Antibody design against a Flavobacteriaceae DUF7683 domain-containing protein

Target sequence: MKIIRMFDVFCKNSNQLVDEIVIPNLDVEVVKKLIDLKKGDINLYYQYEVKGKLKEHFENIGYNFQTDNFDYFLSCYQDN

Starting antibody, with VH and VL each numbered sequentially: VH: QVQLQESGPGLVAPSQSLSITCTVSGFSLTSSAVNWVRQPPGKGLEWLGMIRIGGGTTYNSALKSRLSISKDNSKSQVFLKMNSLHTDDTARYYCARQYFFGMDYWGQGTTLTVSS VL: DIVLTQSPASLSASVGETVTITCRASGNVGKQLAWYQQKQGKSPQLLVYYTDNLMDGVPSRFSGSGSGTQYSLKINSLQPEDFGSYYCQHEFFGRHTFGGGTKLEIK

Backbone model:
Amino acid sequence: MKIIRMFDVFCKNSNQLVDEIVIPNLDVEVVKKLIDLKKGDINLYYQYEVKGKLKEHFENIGYNFQTDNFDYFLSCYQDN
Amino acid sequence: QVQLQESGPGLVAPSQSLSITCTVSGFSLTSSAVNWVRQPPGKGLEWLGMIRIGGGTTYNSALKSRLSISKDNSKSQVFLKMNSLHTDDTARYYCARQYFFGMDYWGQGTTLTVSS
Amino acid sequence: DIVLTQSPASLSASVGETVTITCRASGNVGKQLAWYQQKQGKSPQLLVYYTDNLMDGVPSRFSGSGSGTQYSLKINSLQPEDFGSYYCQHEFFGRHTFGGGTKLEIK
């Protein structure tokens, strides 16, 4: 079982999924403390908008977000 | 103008395999994900799978062992394969473009009948 | 996986009435819920995304609402063109799920 963690990137004008930015080493327990965690999301499998503390965390790691033009969501799926 | 169009065999015998092609225009498969959805006659919608812009795939967990989705970006085509067909697989098959966490543009669908 | 339960399964109403269709999720879907209309013999059409955002061209008599596990689609002042089937939908863990549908018939 391989979990792919990434940012889903949606263009604000079209809401199309225009990019995926793979996050190779997500620290799940750190991220859970930075978001309003959905009830029962033990493994962080739900999607969360990249904003506030979560955005600052990833910016401090070196990610860049163009939020004037895009919406970013922390997402995941199971690789087949 | 955004369009998706499905084409498939129409009639297939049980235990055979299905291949359906979704041809898209008005957008690029390198910047949009595509979903497959089916609808048995008189019944509801059932999501089958999705292919993402980078080629990653997810499938309906109940059908995963029988499904394969692939694409050719240069031909603007997405392919659905389903093995070991049953009469229960009789349905209209749609491809649809991802829009946020939903699907905005749908093809007209193509009907598959699985019968002896 | 998240299970979406729609109610009612079918509904009859007159032109001019207001109706509400509900979608209950087996887990918190965080407002990531969409609504589709499907008219007889046609492809589904996205009406609402992310709980309450109407697609362009959708009449304002449609509205979505909800949070957590409970979501609704409300149609004010029903018109003859509103009859058909309605589906809710959610994405979780890279997989989409549809509700079982609600068939809206005009009396």
């Amino acid at each position: 079982m391989k979990i792919i963690r990434m940012f889903d990137v949606f263009c604000k004008n079209s809401n199309q999924l225009v990019d995926e930015i793979v996050i190779p080493n997500l620290d799940v327990e750190v991220v859970k403390k930075l978001i309003d965690l959905k009830k029962g999301d033990i493994n962080l499998y739900y999607q969360y908008e990249v904003k506030g503390k979560l955005k600052e965390h990833f910016e401090n790691i070196g990610y860049n977000f163009q939020t004037d033009n895009f919406d970013y969501f922390l997402s995941c799926y199971q690789d087949n | 103008q955004v369009q998706l169009q499905e084409s498939g065999p129409g009639l297939v015998a049980p235990s055979q395999s299905l291949s359906i092609t979704c041809t898209v225009s008005g957008f690029s498969l390198t910047s949009s994900a595509v979903n497959w959805v089916r609808q048995p006659p008189g019944k509801g919608l059932e999501w089958l799978g999705m292919i993402r812009i980078g080629g990653g795939t997810t499938y309906n967990s109940a059908l995963k062992s029988r499904l394969s989705i692939s694409k050719d970006n240069s031909k603007s085509q997405v392919f659905l394969k389903m093995n070991s067909l049953h009469t229960d697989d009789t349905a209209r098959y749609y491809c649809a473009r991802q829009y946020f966490f939903g699907m905005d543009y749908w093809g007209q669908g193509t009907t598959l009948t699985v019968s002896s | 996986d998240i299970v979406l339960t729609q109610s009612p399964a079918s509904l009859s109403a007159s032109v001019g009435e207001t109706v509400t269709i509900t979608c209950r999720a087996s887990g918190n879907v965080g407002k990531q819920l969409a609504w589709y209309q499907q008219k007889q013999g046609k492809s589904p059409q996205l009406l609402v995304y992310y709980t309450d955002n109407l697609m362009d061209g959708v009449p304002s008599r449609f509205s979505g609402s909800g949070s957590g596990t409970q979501y609704s689609l409300k149609i004010n002042s029903l018109q003859p063109e509103d009859f058909g089937s309605y589906y809710c939908q959610h994405e979780f863990f890279g997989r989409h799920t549809f509700g079982g549908g609600t068939k809206l018939e005009i009396k």

All structures and outcomes here are computed predictions, unverified by measurement.

Problem 1. Is the VH S32R variant predicted to bind worse than the starting design?

Solution. Yes, worse. VH Ser32, in CDR-H1, hydrogen-bonds to target Gln16. Arginine only rests against that residue, suggesting that a small polar group fits better. The starting antibody remains the working design.

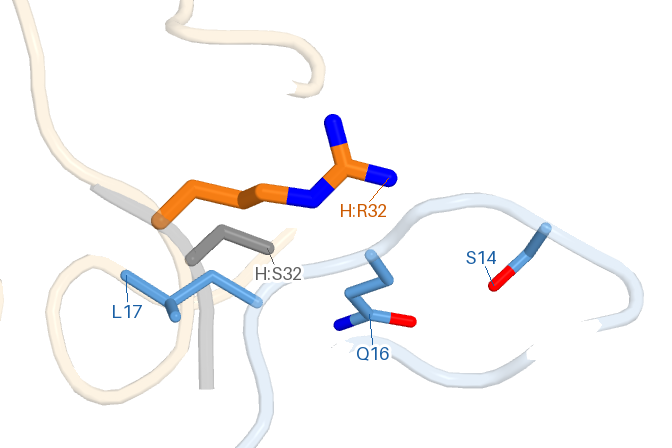
VH S32R beside target Ser14, Gln16 and Leu17, with the old side chain gray, the new one orange and target residues blue. The close-ups each come from a single predicted structure, whose polar contacts are dashed; the text counts only contacts that most of the models share.

Problem 2. Classify predicted binding after VH I53K as increased, decreased or unchanged.

Solution. Decreased, sharply. VH Ile53, in CDR-H2, lies against target Val18 and Asp19. Lysine adds a salt bridge to Asp19 and a hydrogen bond to the Val18 backbone, but neighbouring VH Arg52 loses its salt bridge to target Asp8. The new charge pair may cost a more valuable one.

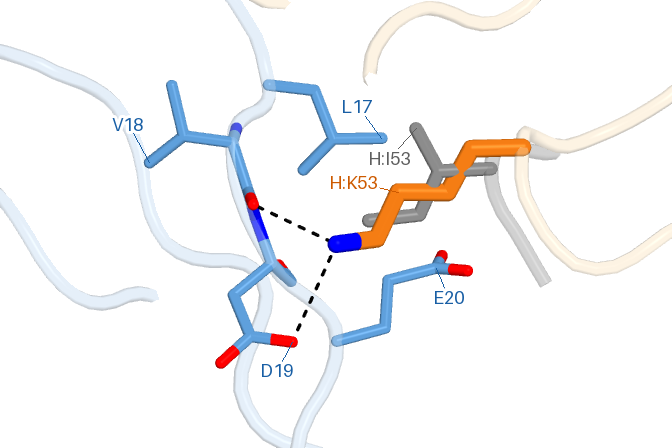
VH I53K with target Val18, Asp19 and Glu20.

Problem 3. A binder must at least match the working design. Is VH Q98F expected to clear that bar?

Solution. Yes, and to surpass it. VH Gln98, in CDR-H3, only grazes target Gln16 and Leu17. Phenylalanine settles against target Phe10 and Leu17, and its backbone hydrogen-bonds to Gln16. Covering this hydrophobic patch probably explains the gain. The change is carried forward.

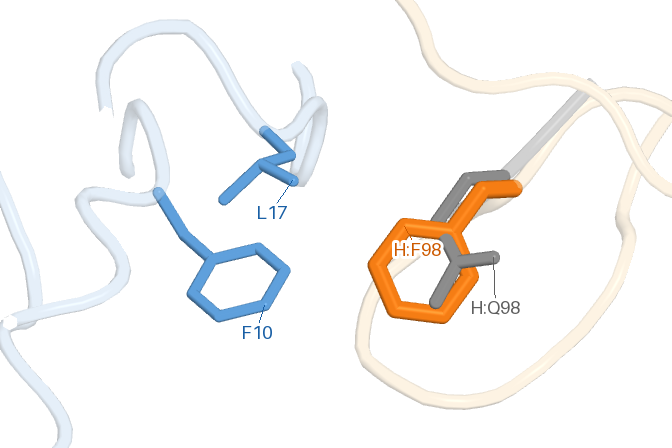
VH Q98F with target Phe10 and Leu17.

Problem 4. Does modelled binding suffer with VH Y99L + F101Y?

Solution. Yes, badly. In CDR-H3, leucine still touches target Asn15 but lacks the hydrogen bond that VH Tyr99 makes to it. VH Tyr101 bonds to target Asp8 and retains the old phenylalanine's contact with Phe10, but leaves Phe73. The loop's backbone bonds to target Asn15 and Gln16 also vanish. This round cannot divide the blame between the changes.

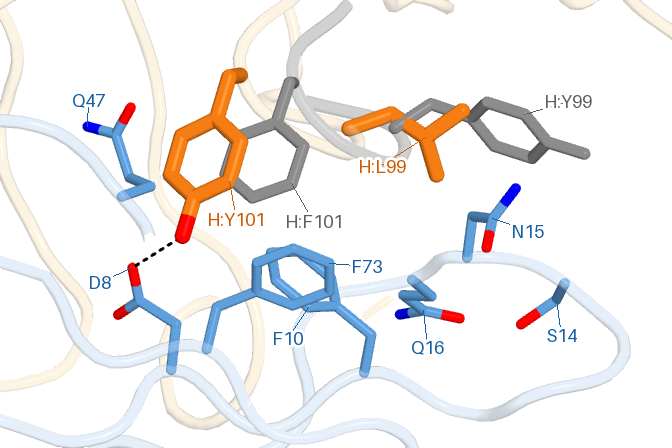
VH Y99L + F101Y with target Asp8, Phe10, Asn15, Gln16 and Phe73.

Problem 5. Does VH Y99D raise, lower or preserve predicted binding?

Solution. It lowers it greatly. With aspartate, the antibody has no reliable modelled placement, so new contacts cannot be described. A short, charged side chain presumably cannot reproduce tyrosine's combination of packing and hydrogen bonding at target Asn15.

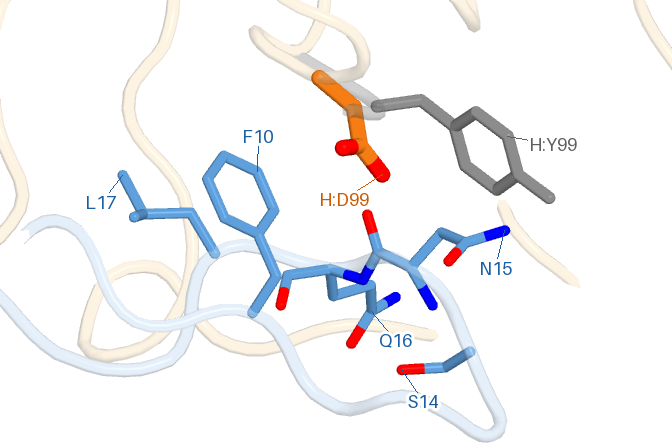
VH Y99D near target Ser14, Asn15 and Gln16.

Problem 6. Is VH S32H predicted to be at least as good as the working design?

Solution. No, it falls far short. Histidine touches target Gln16 without serine's hydrogen bond. Although VH Asp104 gains a bond to Gln16, the backbones of VH Phe98 and Phe100 lose theirs to target Gln16 and Asn15. The ring seems to crowd this junction.

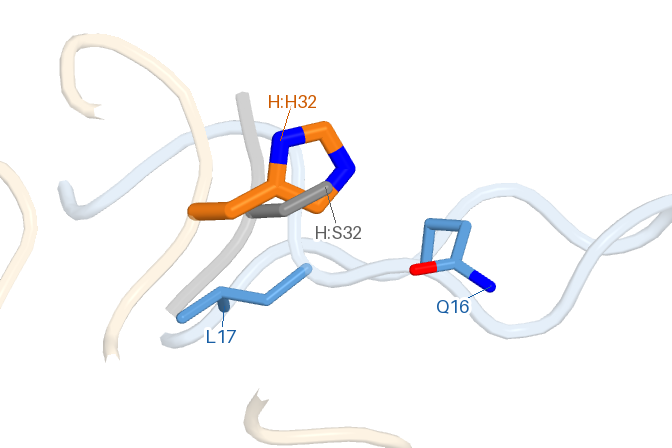
VH S32H with target Gln16 and Leu17.

Problem 7. With VH Phe98 now present, is VH S32R expected to weaken binding?

Solution. Yes, greatly. Arginine reaches the backbone of target Leu17 but gives up serine's bond to Gln16. The same CDR-H3 backbone bonds disappear as with histidine, again suggesting that bulk here disturbs the adjacent loop.

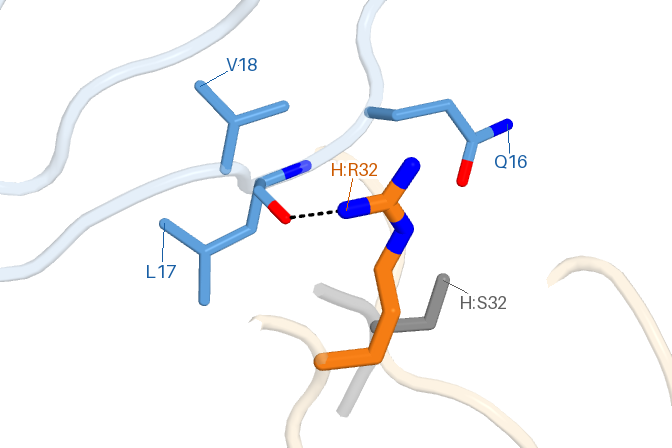
VH S32R with target Gln16, Leu17 and Val18.

Problem 8. Classify the computed effect of VL N53K on binding as an increase, a decrease or neither.

Solution. An increase. Neither asparagine nor lysine at this CDR-L2 position touches the target consistently, so the contacts do not explain it. The change joins the working design.

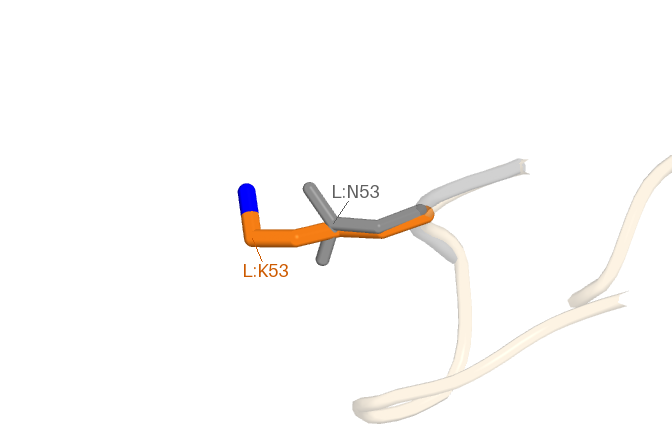
VL N53K, with no target residue close enough to be drawn.

Problem 9. Does VH I53V meet the working design's standard of predicted binding?

Solution. Yes, it roughly matches it. Isoleucine now touches target Val18, Asp19 and Glu20, while valine touches Leu17 and Asp19. Unlike lysine, another branched hydrophobic residue appears to serve equally well. The working design keeps isoleucine.

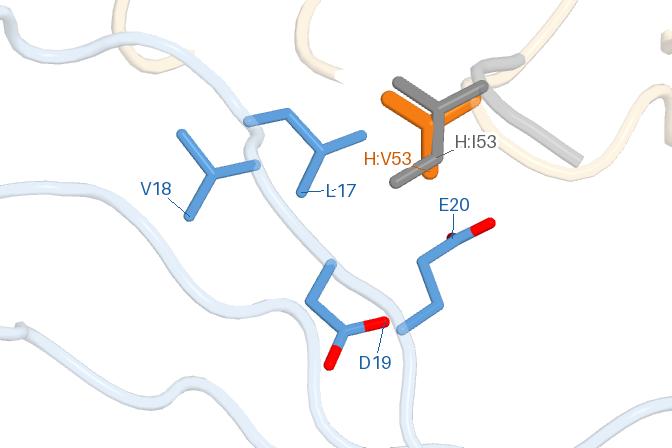
VH I53V with target Leu17, Val18, Asp19 and Glu20.

Problem 10. Is VH Y99T modelled as a poorer binder than the working design?

Solution. Yes, far poorer. Threonine, like aspartate, leaves the complex without a dependable arrangement. A hydroxyl alone seems insufficient: tyrosine's reach and broad ring probably matter at target Asn15.

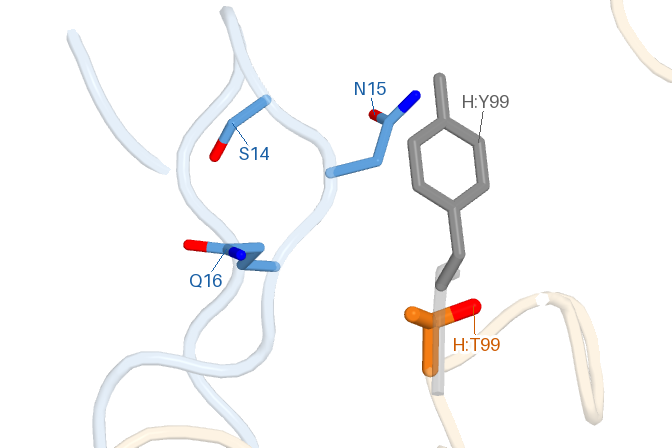
VH Y99T near target Ser14, Asn15 and Gln16.

Problem 11. Is predicted binding increased, decreased or unchanged by VH Y59W + VL G30H?

Solution. Decreased, by a wide margin. Tryptophan in CDR-H2 turns a glancing contact with target Asn80 into a fuller one. Histidine in CDR-L1 meets target Lys38 and Tyr46, where glycine only brushes Lys38. Yet VH Arg97 and Phe98 lose their hydrogen bonds to target Gln16. Added bulk at the edges may shift the antibody, though neither change is tested alone.

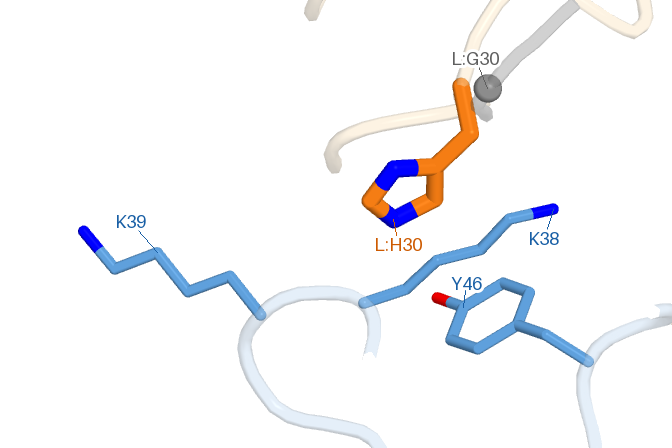
VL G30H with target Lys38, Lys39 and Tyr46.

Problem 12. Is VL F93L expected to hold its own against the working design?

Solution. No, it falls well below it. VL Phe93, in CDR-L3, nestles among target Ile3, Tyr45, Cys76, Tyr77 and Gln78. Leucine retains only the packing against Tyr45, and a new backbone bond to Gln78 does not compensate. This site apparently needs the larger, flat ring.

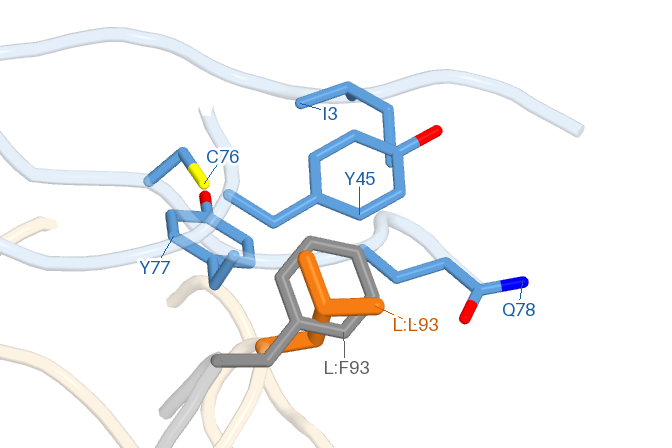
VL F93L with target Ile3, Tyr45, Cys76, Tyr77 and Gln78.

Problem 13. Is VH T57R predicted to bind less well than the working design?

Solution. No, they are comparable. VH Thr57, in CDR-H2, skims target Tyr77, Gln78 and Asn80. Arginine bonds to target Asp79 through its own backbone and forms no salt bridge, so its charge seems to go unused. Threonine stays.

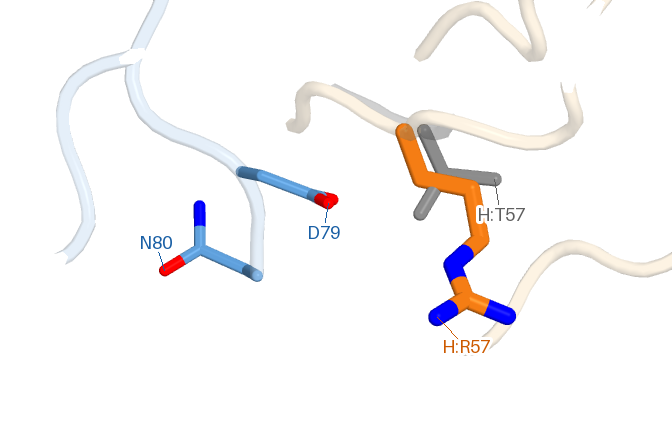
VH T57R with target Asp79 and Asn80.

Problem 14. Does computed binding rise, fall or hold with VH R52I?

Solution. It falls steeply. VH Arg52, in CDR-H2, forms salt bridges with target Asp8 and Glu20 and leans on Tyr77. Isoleucine cannot pair with either acid, and no trustworthy placement emerges. The arginine is probably an anchor.

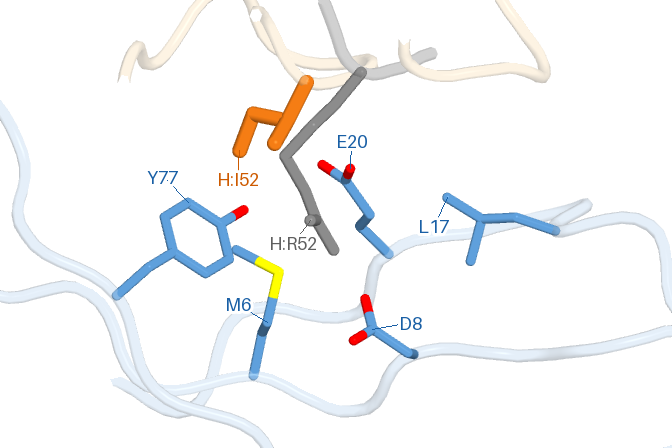
VH R52I near target Asp8, Glu20 and Tyr77.

Problem 15. Does VH T58V + VL G94N reach the working design's level of predicted binding?

Solution. Yes, and exceeds it. Valine in CDR-H2 keeps threonine's contact with target Tyr77. In CDR-L3, glycine hardly reaches target Cys76 and Tyr77, whereas asparagine lies against Tyr77 and hydrogen-bonds to Ser75 and the Cys76 backbone. VH Lys64 also gains a bond to target Asn80. These bonds plausibly help, but neither change can be credited separately. Both are kept.

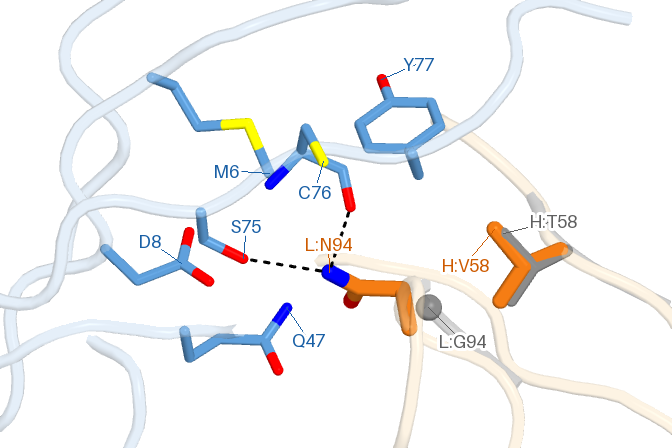
VH T58V + VL G94N with target Ser75, Cys76 and Tyr77.

The best design carries VH Q98F + T58V and VL N53K + G94N, and is predicted to bind far better than the start.

Final sequence: VH: QVQLQESGPGLVAPSQSLSITCTVSGFSLTSSAVNWVRQPPGKGLEWLGMIRIGGGTVYNSALKSRLSISKDNSKSQVFLKMNSLHTDDTARYYCARFYFFGMDYWGQGTTLTVSS VL: DIVLTQSPASLSASVGETVTITCRASGNVGKQLAWYQQKQGKSPQLLVYYTDKLMDGVPSRFSGSGSGTQYSLKINSLQPEDFGSYYCQHEFFNRHTFGGGTKLEIK

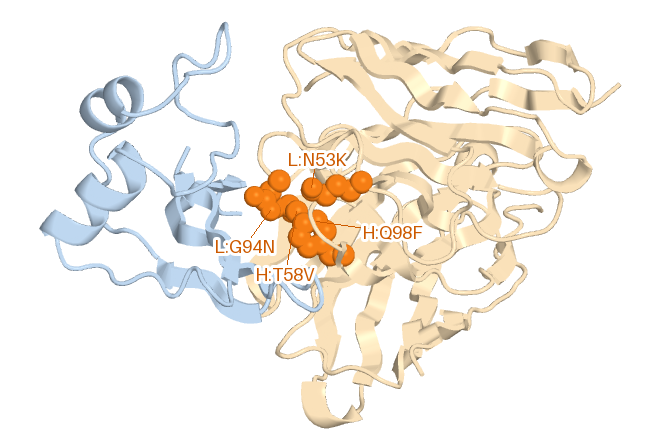
The whole final complex, with the target pale blue, the antibody pale orange and side chains that differ from the start as orange spheres.

For this target, the predictions favor aromatic rings on its hydrophobic patches: VH Phe98 against target Phe10 and Leu17, VH Phe100 and Phe101 against target Phe10 and Phe73, and VL Phe93 between target Ile3, Tyr45 and Tyr77. They favor VH Arg52 for target Asp8 and Glu20, with a branched hydrophobic neighbour at VH 53. Target Asn15 and Gln16 are best served by VH Tyr99, a small VH Ser32 and intact CDR-H3 backbone bonds. VL Lys53 is favored for unclear reasons, and VH Val58 with VL Asn94 as a pair around target Tyr77.

The predictions argue against bulk at VH 32, lysine at VH 53, removing the charge at VH 52, and smaller replacements for VH Tyr99 or VL Phe93. New contacts tend not to pay when established hydrogen bonds or salt bridges are lost.